Substitutions in a minibinder designed against a Lactobacillaceae amidophosphoribosyltransferase

The target is amidophosphoribosyltransferase from Lactobacillaceae, possibly a single domain of it.

Target sequence: MRWGDAWVNHAIFPYDAVLKAYMQQYKFQGDYRLRVVMQPYIRRALARETYDVLVPIPVTAGTWLTRGFNQVTGWLTDQPFQQVLTVDDAHKPRPQSSKTRQERLRSPQPFQLAPAAEKILPNQHVLLLDDVYTTGRTLRHAAAQIYLGGAKAVTSLTLAR

Starting binder sequence: SEKAKLVKQLEVIAKNWNRSKDRYQRAKRRLAEDDDEEDEEEIERSLDLMAKDMRKALKLAQKLRDSGEPQIVQKVLDKFLDKMLQ

Structure prediction before any mutation:
């Protein structure tokens, strides 16, 4: 059992108004050049982490088509990472507005292991990298897949919490 | 006071950020209509200014957090967010 008891998430910043303003412009308005703001902070934080494999949280193909980049990998410069997770595109039915809050909270596992995971994950300590930790749902779902891939430990680093 | 100085500095940063964002968006719109090297340079300059202002804001927010009452700090930062999202 890895989740809930021994889980360690480190966050670089509090998710305050300054971080919200940054994320609004960078992630939601899609200003890729603003990735450089956080690159030195991510580099410094990663240098203090102990891990075997760095795994950024992926974006859907739909997000890639509309925004054109993964906001998490945009913060990486020369740090090696592995793309061992994929995430399903949102289907194009009506938005989630027709679901209750509780139905949204019980949404199924969004991540799948990429084919490369079989060679990469066994017996590794994986560090997940994501933008904002709120409930931990995204990281919990990702960690479940990483453990299914054979990893021995999972921790996480986020820009904000 | 020192808190008032930090608050004033954040307000200046928000103003500068919005000016640079407006420059960026106007240059981006012009570039989409007419491919012009000057608009590409303006995009780069305005984004660089925005990035520098955001890093200054991050440092000042931390100083304000370190020096103030949590509820007052939250109110100040919320006002800053409102100005940034104009």
């Amino acid at each position: 059992m890895r989740w809930g008891d021994a889980w360690v998430n480190h966050a670089i910043f509090p998710y305050d108004a300054v971080l919200k303003a940054y994320m609004q412009q960078y992630k939601f308005q899609g200003d890729y050049r603003l990735r450089v703001v956080m690159q030195p902070y991510i580099r410094r934080a990663l240098a203090r982490e102990t891990y075997d494999v760095l795994v950024p949280i992926p974006v859907t193909a739909g997000t890639w088509l509309t925004r054109g980049f993964n906001q998490v990998t945009g913060w990486l410069t020369d740090q090696p990472f592995q793309q061992v997770l994929t995430v399903d595109d949102a289907h194009k039915p009506r938005p989630q507005s027709s679901k209750t809050r509780q139905e949204r909270l019980r949404s199924p596992q969004p991540f799948q292991l990429a084919p490369a995971a079989e060679k990469i994950l066994p017996n590794q300590h994986v560090l997940l990298l994501d933008d904002v930790y709120t409930t931990g749902r995204t990281l919990r779902h990702a960690a479940a897949q990483i453990y299914l891939g054979g990893a021995k430990a999972v921790t996480s680093l986020t820009l904000a919490r | 006071s020192e808190k008032a100085k930090l608050v004033k500095q954040l307000e200046v940063i928000a103003k500068n950020w919005n000016r640079s964002k407006d420059r960026y968006q106007r240059a981006k719109r012009r570039l989409a209509e007419d491919d012009d090297e000057e608009d590409e340079e303006e995009i780069e300059r305005s984004l660089d200014l925005m990035a520098k202002d955001m890093r200054k804001a991050l440092k000042l927010a931390q100083k304000l957090r370190d020096s103030g009452e949590p509820q007052i700090v939250q109110k100040v930062l919320d006002k800053f967010l409102d100005k940034m999202l104009q």

All structures and effects on binding described here are computational predictions, not measurements.

The first trial combines Met54Trp and Arg65Trp in the binder, and the variant scores far below the starting design. Both positions lie on the second helix, where Met54 originally packs against target Tyr22 and Val37, while Arg65 rests on target Pro14 and forms a salt bridge with Asp16. The variant has no reliable modelled pose. Tryptophan could crowd the first site and cannot supply the charge at the second, but the two effects cannot be separated.

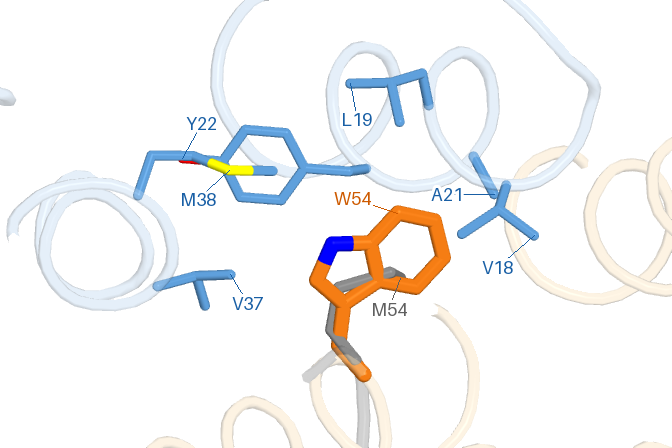
Met54Trp overlaid on the earlier pose near target Tyr22 and Val37, with the old side chain gray, the new one orange and target residues blue. Dashes in these pictures mark polar contacts in a single prediction; the text follows the consensus of the predictions, so the two can differ.

Arg55Gln with Arg65Tyr is predicted to destabilize the complex greatly. In the starting design, binder Arg55 hydrogen bonds to the backbone of target Val36 and Val37 and lies against Val37 and Pro40. The pair removes two positive charges, including the partner of target Asp16, and the model cannot place the variant with confidence.

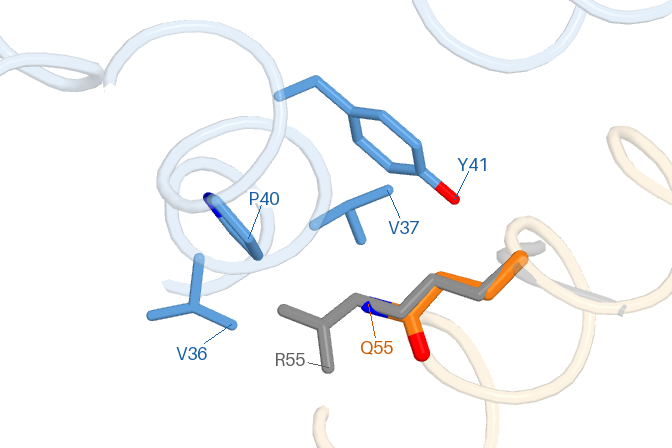
Arg55Gln overlaid on the earlier pose beside target Val36, Val37, Pro40 and Tyr41.

With Trp17His and Arg55Thr, predicted affinity is much lower. Trp17, on the binder's first helix, originally packs against target Gln25. Histidine offers less surface, and threonine is probably too short to reach the backbone that Arg55 contacts. No dependable pose emerges to show which loss matters.

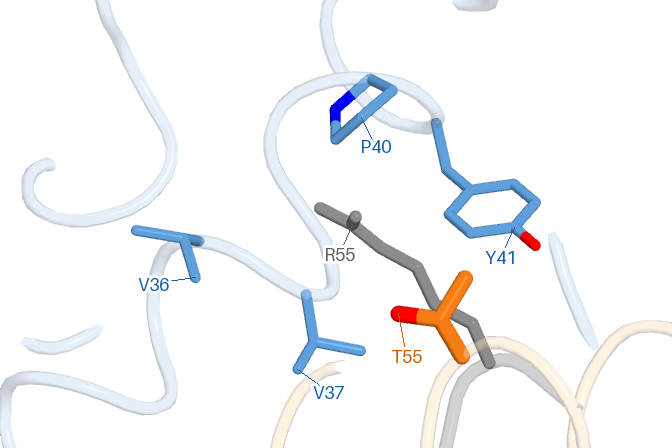
Arg55Thr with target Val36, Val37, Pro40 and Tyr41.

Glu44Asn together with Leu81Tyr is predicted to improve binding greatly, and this variant becomes the best design so far. On the second helix, Glu44 only grazes target Arg33, whereas Asn44 packs against it. On the third, Tyr81 keeps the contacts of leucine with target Ala17 and Ala21 and also reaches Lys20. A broad ring may suit the flat surface that small alanines leave on a helix, although either substitution could account for the gain. Both are carried forward.

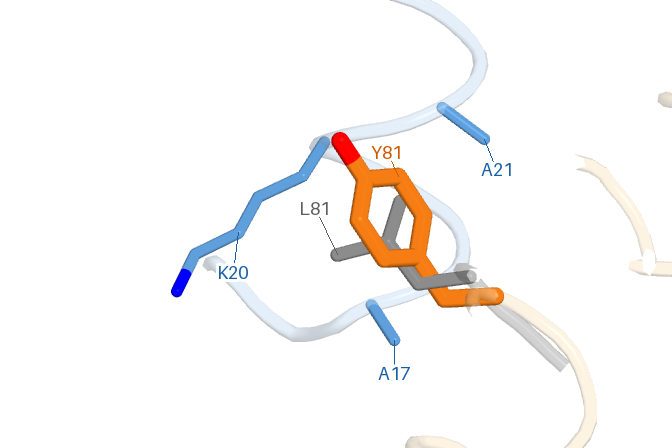
Leu81Tyr beside target Ala17, Lys20 and Ala21.

Leu47Gln makes the binder much less likely to bind, by the model. Leu47, on the second helix, now lies against target Asp31, Arg33 and Leu34. Glutamine hydrogen bonds to Asp31, and binder Asn44 gains a hydrogen bond to Arg33, but the contact with Leu34 disappears and binder Tyr24 loses both its packing and its hydrogen bond with Asp31. The new polar contacts apparently do not make up for the arrangement they replace.

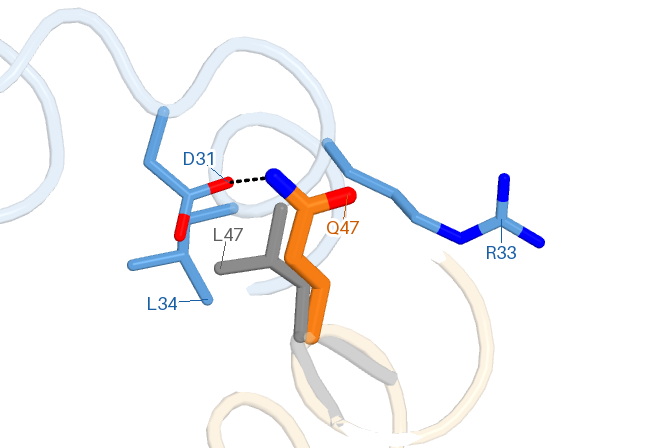
Leu47Gln among target Asp31, Arg33 and Leu34.

Ala57Leu scores above the best design so far and is retained. Alanine at this second-helix position scarcely reaches target Val18, while leucine packs against it. Binder Met54 also gains contact with Val18 and Trp17 with target Ala21, although binder Phe80 loses its contact with Val18. The larger nonpolar side chain plausibly fills space around the valine and tightens the surrounding packing.

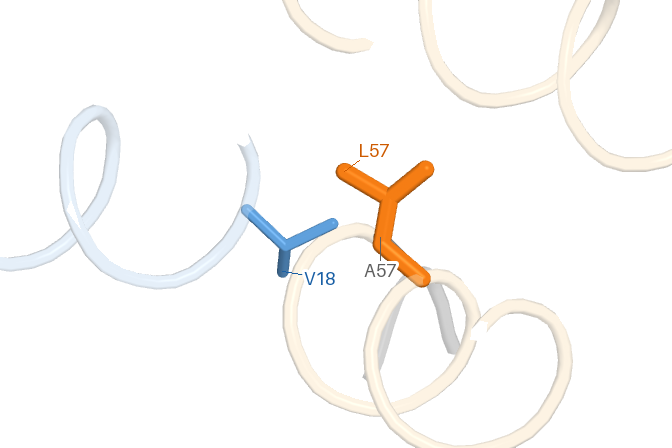
Ala57Leu next to target Val18.

The next trial pairs Lys28Gln with Met54Pro and is predicted to impair binding severely. Lys28, on the first helix, makes only marginal contact with target Gln29, whereas Met54 now touches Val18, Tyr22 and Val37. Proline lacks methionine's reach and tends to disrupt helices, making it the likelier cause, but it is not tested alone and the variant's pose is uncertain.

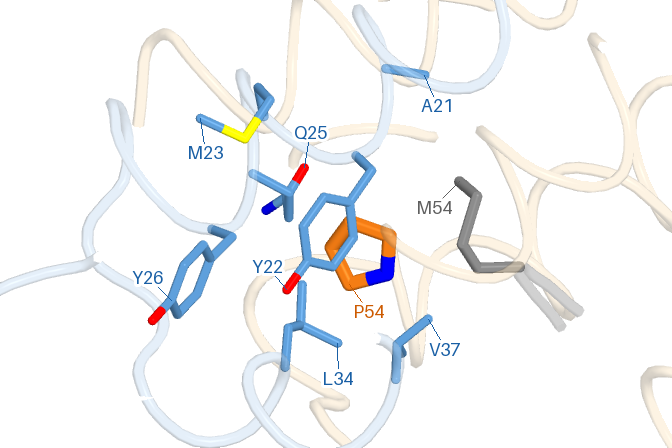
Met54Pro overlaid on the earlier pose, with nearby target residues including Tyr22, Leu34 and Val37.

Predicted affinity is lower with Leu47Ile and Asp48Glu. Isoleucine preserves the contacts with target Asp31, Arg33 and Leu34. However, the salt bridge from binder Asp48 to Arg33 gives way to a glutamate with no persistent target contact, and binder Lys21 loses its hydrogen bond to target Gln25. Keeping the charge does not keep the salt bridge here, perhaps because side-chain length matters, though the branching of isoleucine may also contribute.

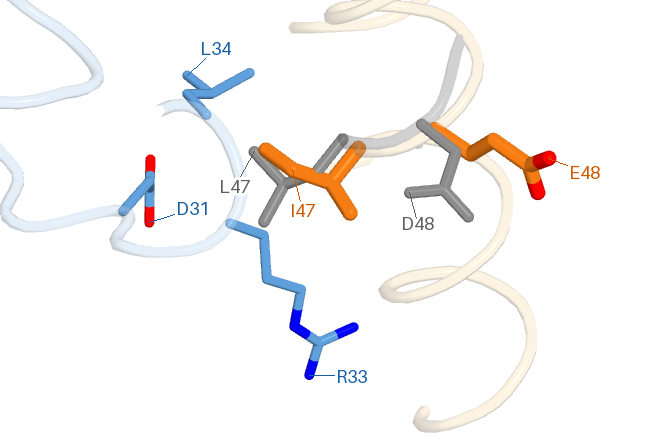
Leu47Ile and Asp48Glu near target Asp31, Arg33 and Leu34.

Met54Phe alone is predicted to destabilize the complex substantially. Phenylalanine still meets target Tyr22 and Val37 but loses Val18, and the binder adopts a different pose. This suggests that the site accommodates a flexible nonpolar chain better than a rigid ring, consistent with the earlier pairs containing tryptophan or proline here.

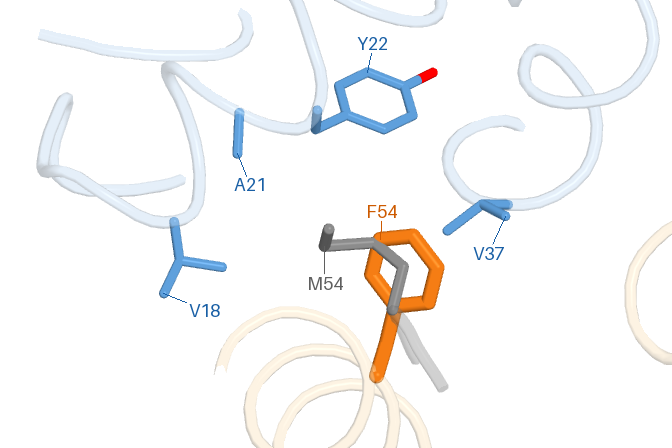
Met54Phe with target Val18, Ala21, Tyr22 and Val37.

Arg55Gln, now on its own, leaves predicted affinity essentially unchanged and is not adopted. In the best design so far, Arg55 simply packs against target Val37, without the backbone hydrogen bonds seen at the start, and glutamine does the same. The positive charge therefore seems dispensable here. This casts suspicion on Arg65Tyr in the second trial, although that trial uses a different parent design.

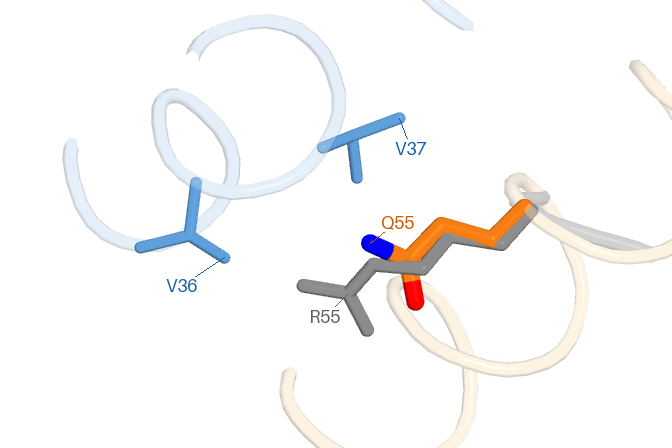
Arg55Gln beside target Val36 and Val37.

The variant carrying Tyr24Phe and Ala51Met scores far below the best design so far. Phenylalanine lacks the hydroxyl with which Tyr24, on the first helix, hydrogen bonds to target Asp31, and it makes no lasting target contact. Ala51, on the second helix, lightly brushes target Leu34, Val36 and Val37. Met51 instead packs against Phe13, Met38 and Tyr41, with a backbone hydrogen bond to Tyr41. These contacts belong to a different pose, so the lost hydroxyl, the added bulk or both may have displaced the binder.

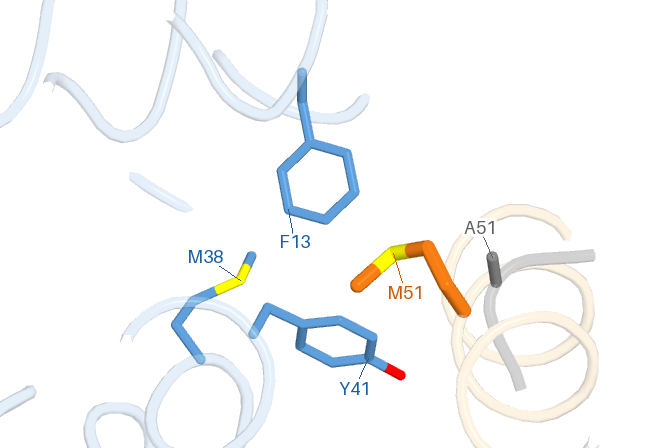
Ala51Met with target Phe13, Met38 and Tyr41, with the old binder overlaid on the new pose.

Leu47Glu with Leu57Ile is predicted to impair binding sharply. Glu47 forms a salt bridge with target Arg33, but it also brings a negative charge close to Asp31 and gives up Leu34. Ile57 still touches target Val18. Elsewhere, binder Trp17 loses target Ala21, and the hydrogen bonds from binder Lys21 to Gln25 and from Tyr24 to Asp31 disappear. Charge repulsion is a plausible contributor, and the result echoes Leu47Gln, though Ile57 may share responsibility.

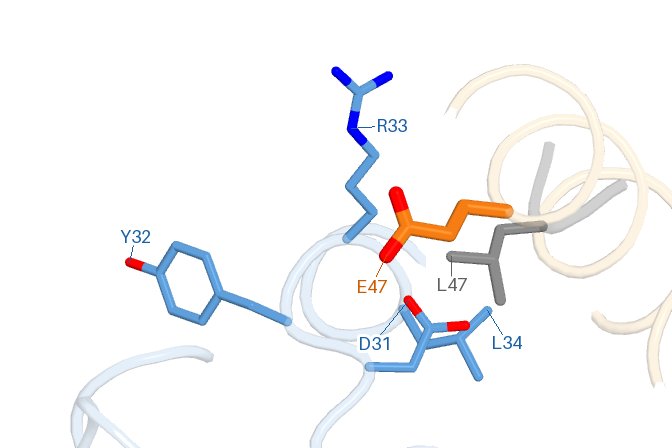
Leu47Glu near target Asp31, Tyr32, Arg33 and Leu34.

By the model, a binder with Asp48Tyr and Arg65Met is far less likely to bind. The substitutions remove the charges behind the salt bridges to target Arg33 and Asp16, respectively, and no trustworthy pose is found. Every variant lacking Arg65 has fared poorly, which suggests that its salt bridge matters, but each also carries another substitution.

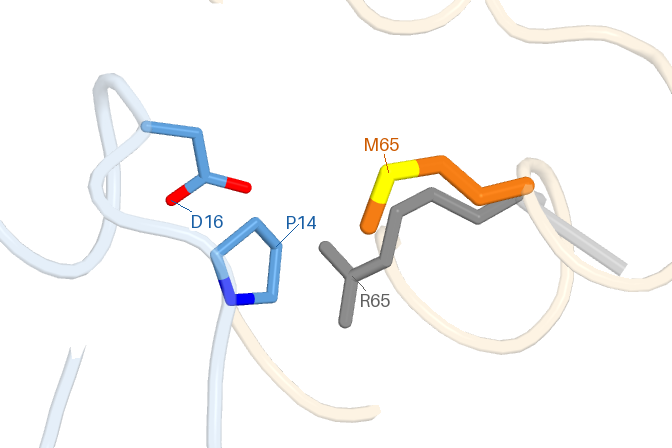
Arg65Met overlaid on the earlier pose beside target Pro14 and Asp16.

Leu57Ser gives a much lower predicted affinity. Serine remains in contact with target Val18, but binder Trp17 loses target Ala21 and binder Lys21 loses its hydrogen bond to Gln25. A small polar side chain probably covers the valine poorly. Since the Trp17 contact appears with leucine and is absent with alanine, serine and the isoleucine-containing pair, leucine's shape may also help position the first helix.

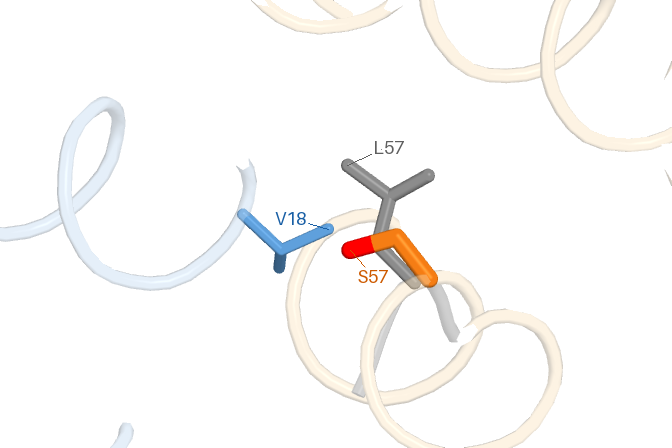
Leu57Ser next to target Val18.

Lys21Gln scores about level with the best design so far and is not kept. Lysine and glutamine at this first-helix position both hydrogen bond to target Gln25. That partner is neutral, so a polar group with sufficient reach appears to serve whether or not it is charged.

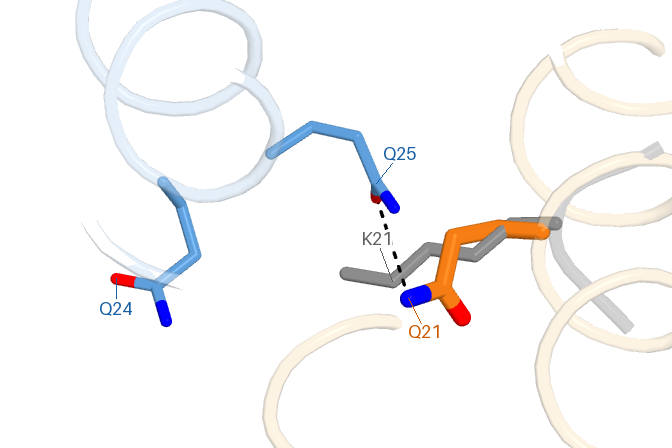
Lys21Gln with target Gln24 and Gln25.

Met50Gln combined with Ala51Phe is predicted to destabilize the complex strongly. Met50, on the second helix, packs against target Gln25 in the parent, and Ala51 sits at the edge of contact with Leu34, Val36 and Val37. The variant cannot be placed reliably. Crowding by phenylalanine would fit the earlier result with Met51, but the loss of nonpolar packing at position 50 could also be responsible.

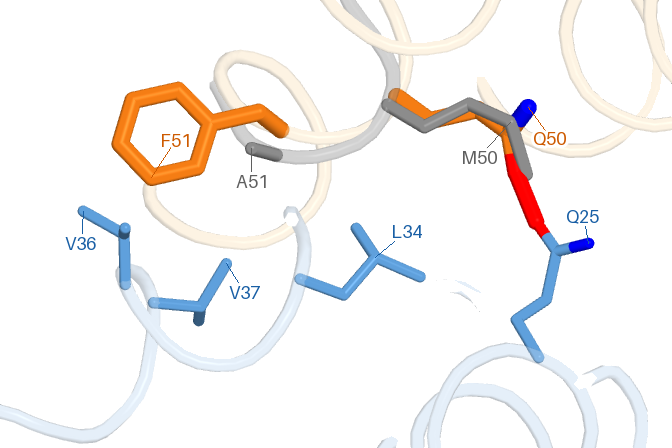
Ala51Phe and Met50Gln near target Gln25, Leu34, Val36 and Val37.

The best design overall carries Glu44Asn, Ala57Leu and Leu81Tyr. It scores far above the starting design, and its interface is predicted with confidence.

Final binder sequence: SEKAKLVKQLEVIAKNWNRSKDRYQRAKRRLAEDDDEEDEEEINRSLDLMAKDMRKLLKLAQKLRDSGEPQIVQKVLDKFYDKMLQ

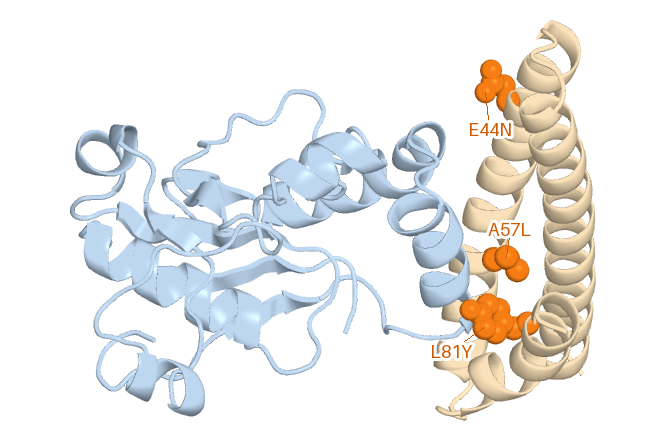
The final complex, with the target pale blue, the binder pale orange and side chains that differ from the start as orange spheres.

The predictions favor a nonpolar center on the binder's second helix: flexible Met54 against target Val18, Tyr22 and Val37, and Leu57 against Val18. Leu58, never varied, extends this packing to target Phe13, Met38 and Tyr41. Binder Trp17 covers target Ala21 and Gln25, Met50 also meets Gln25, and on the third helix Gln74 and Leu77 contact Ala17. Tyr81, which in the final model packs against Ala21, and Asn44, against Arg33, are favored as a pair.

Around this center, the predictions favor leucine at binder position 47 and, on evidence from paired substitutions, Tyr24 for its hydrogen bond to target Asp31, and Asp48 and Arg65 for their salt bridges to Arg33 and Asp16. Positions 21 and 55 each tolerate glutamine in the improved design. The predictions argue against an aromatic ring at 54, a polar side chain at 47 and a small one at 57 and, less certainly, against proline at 54 or added bulk at 51.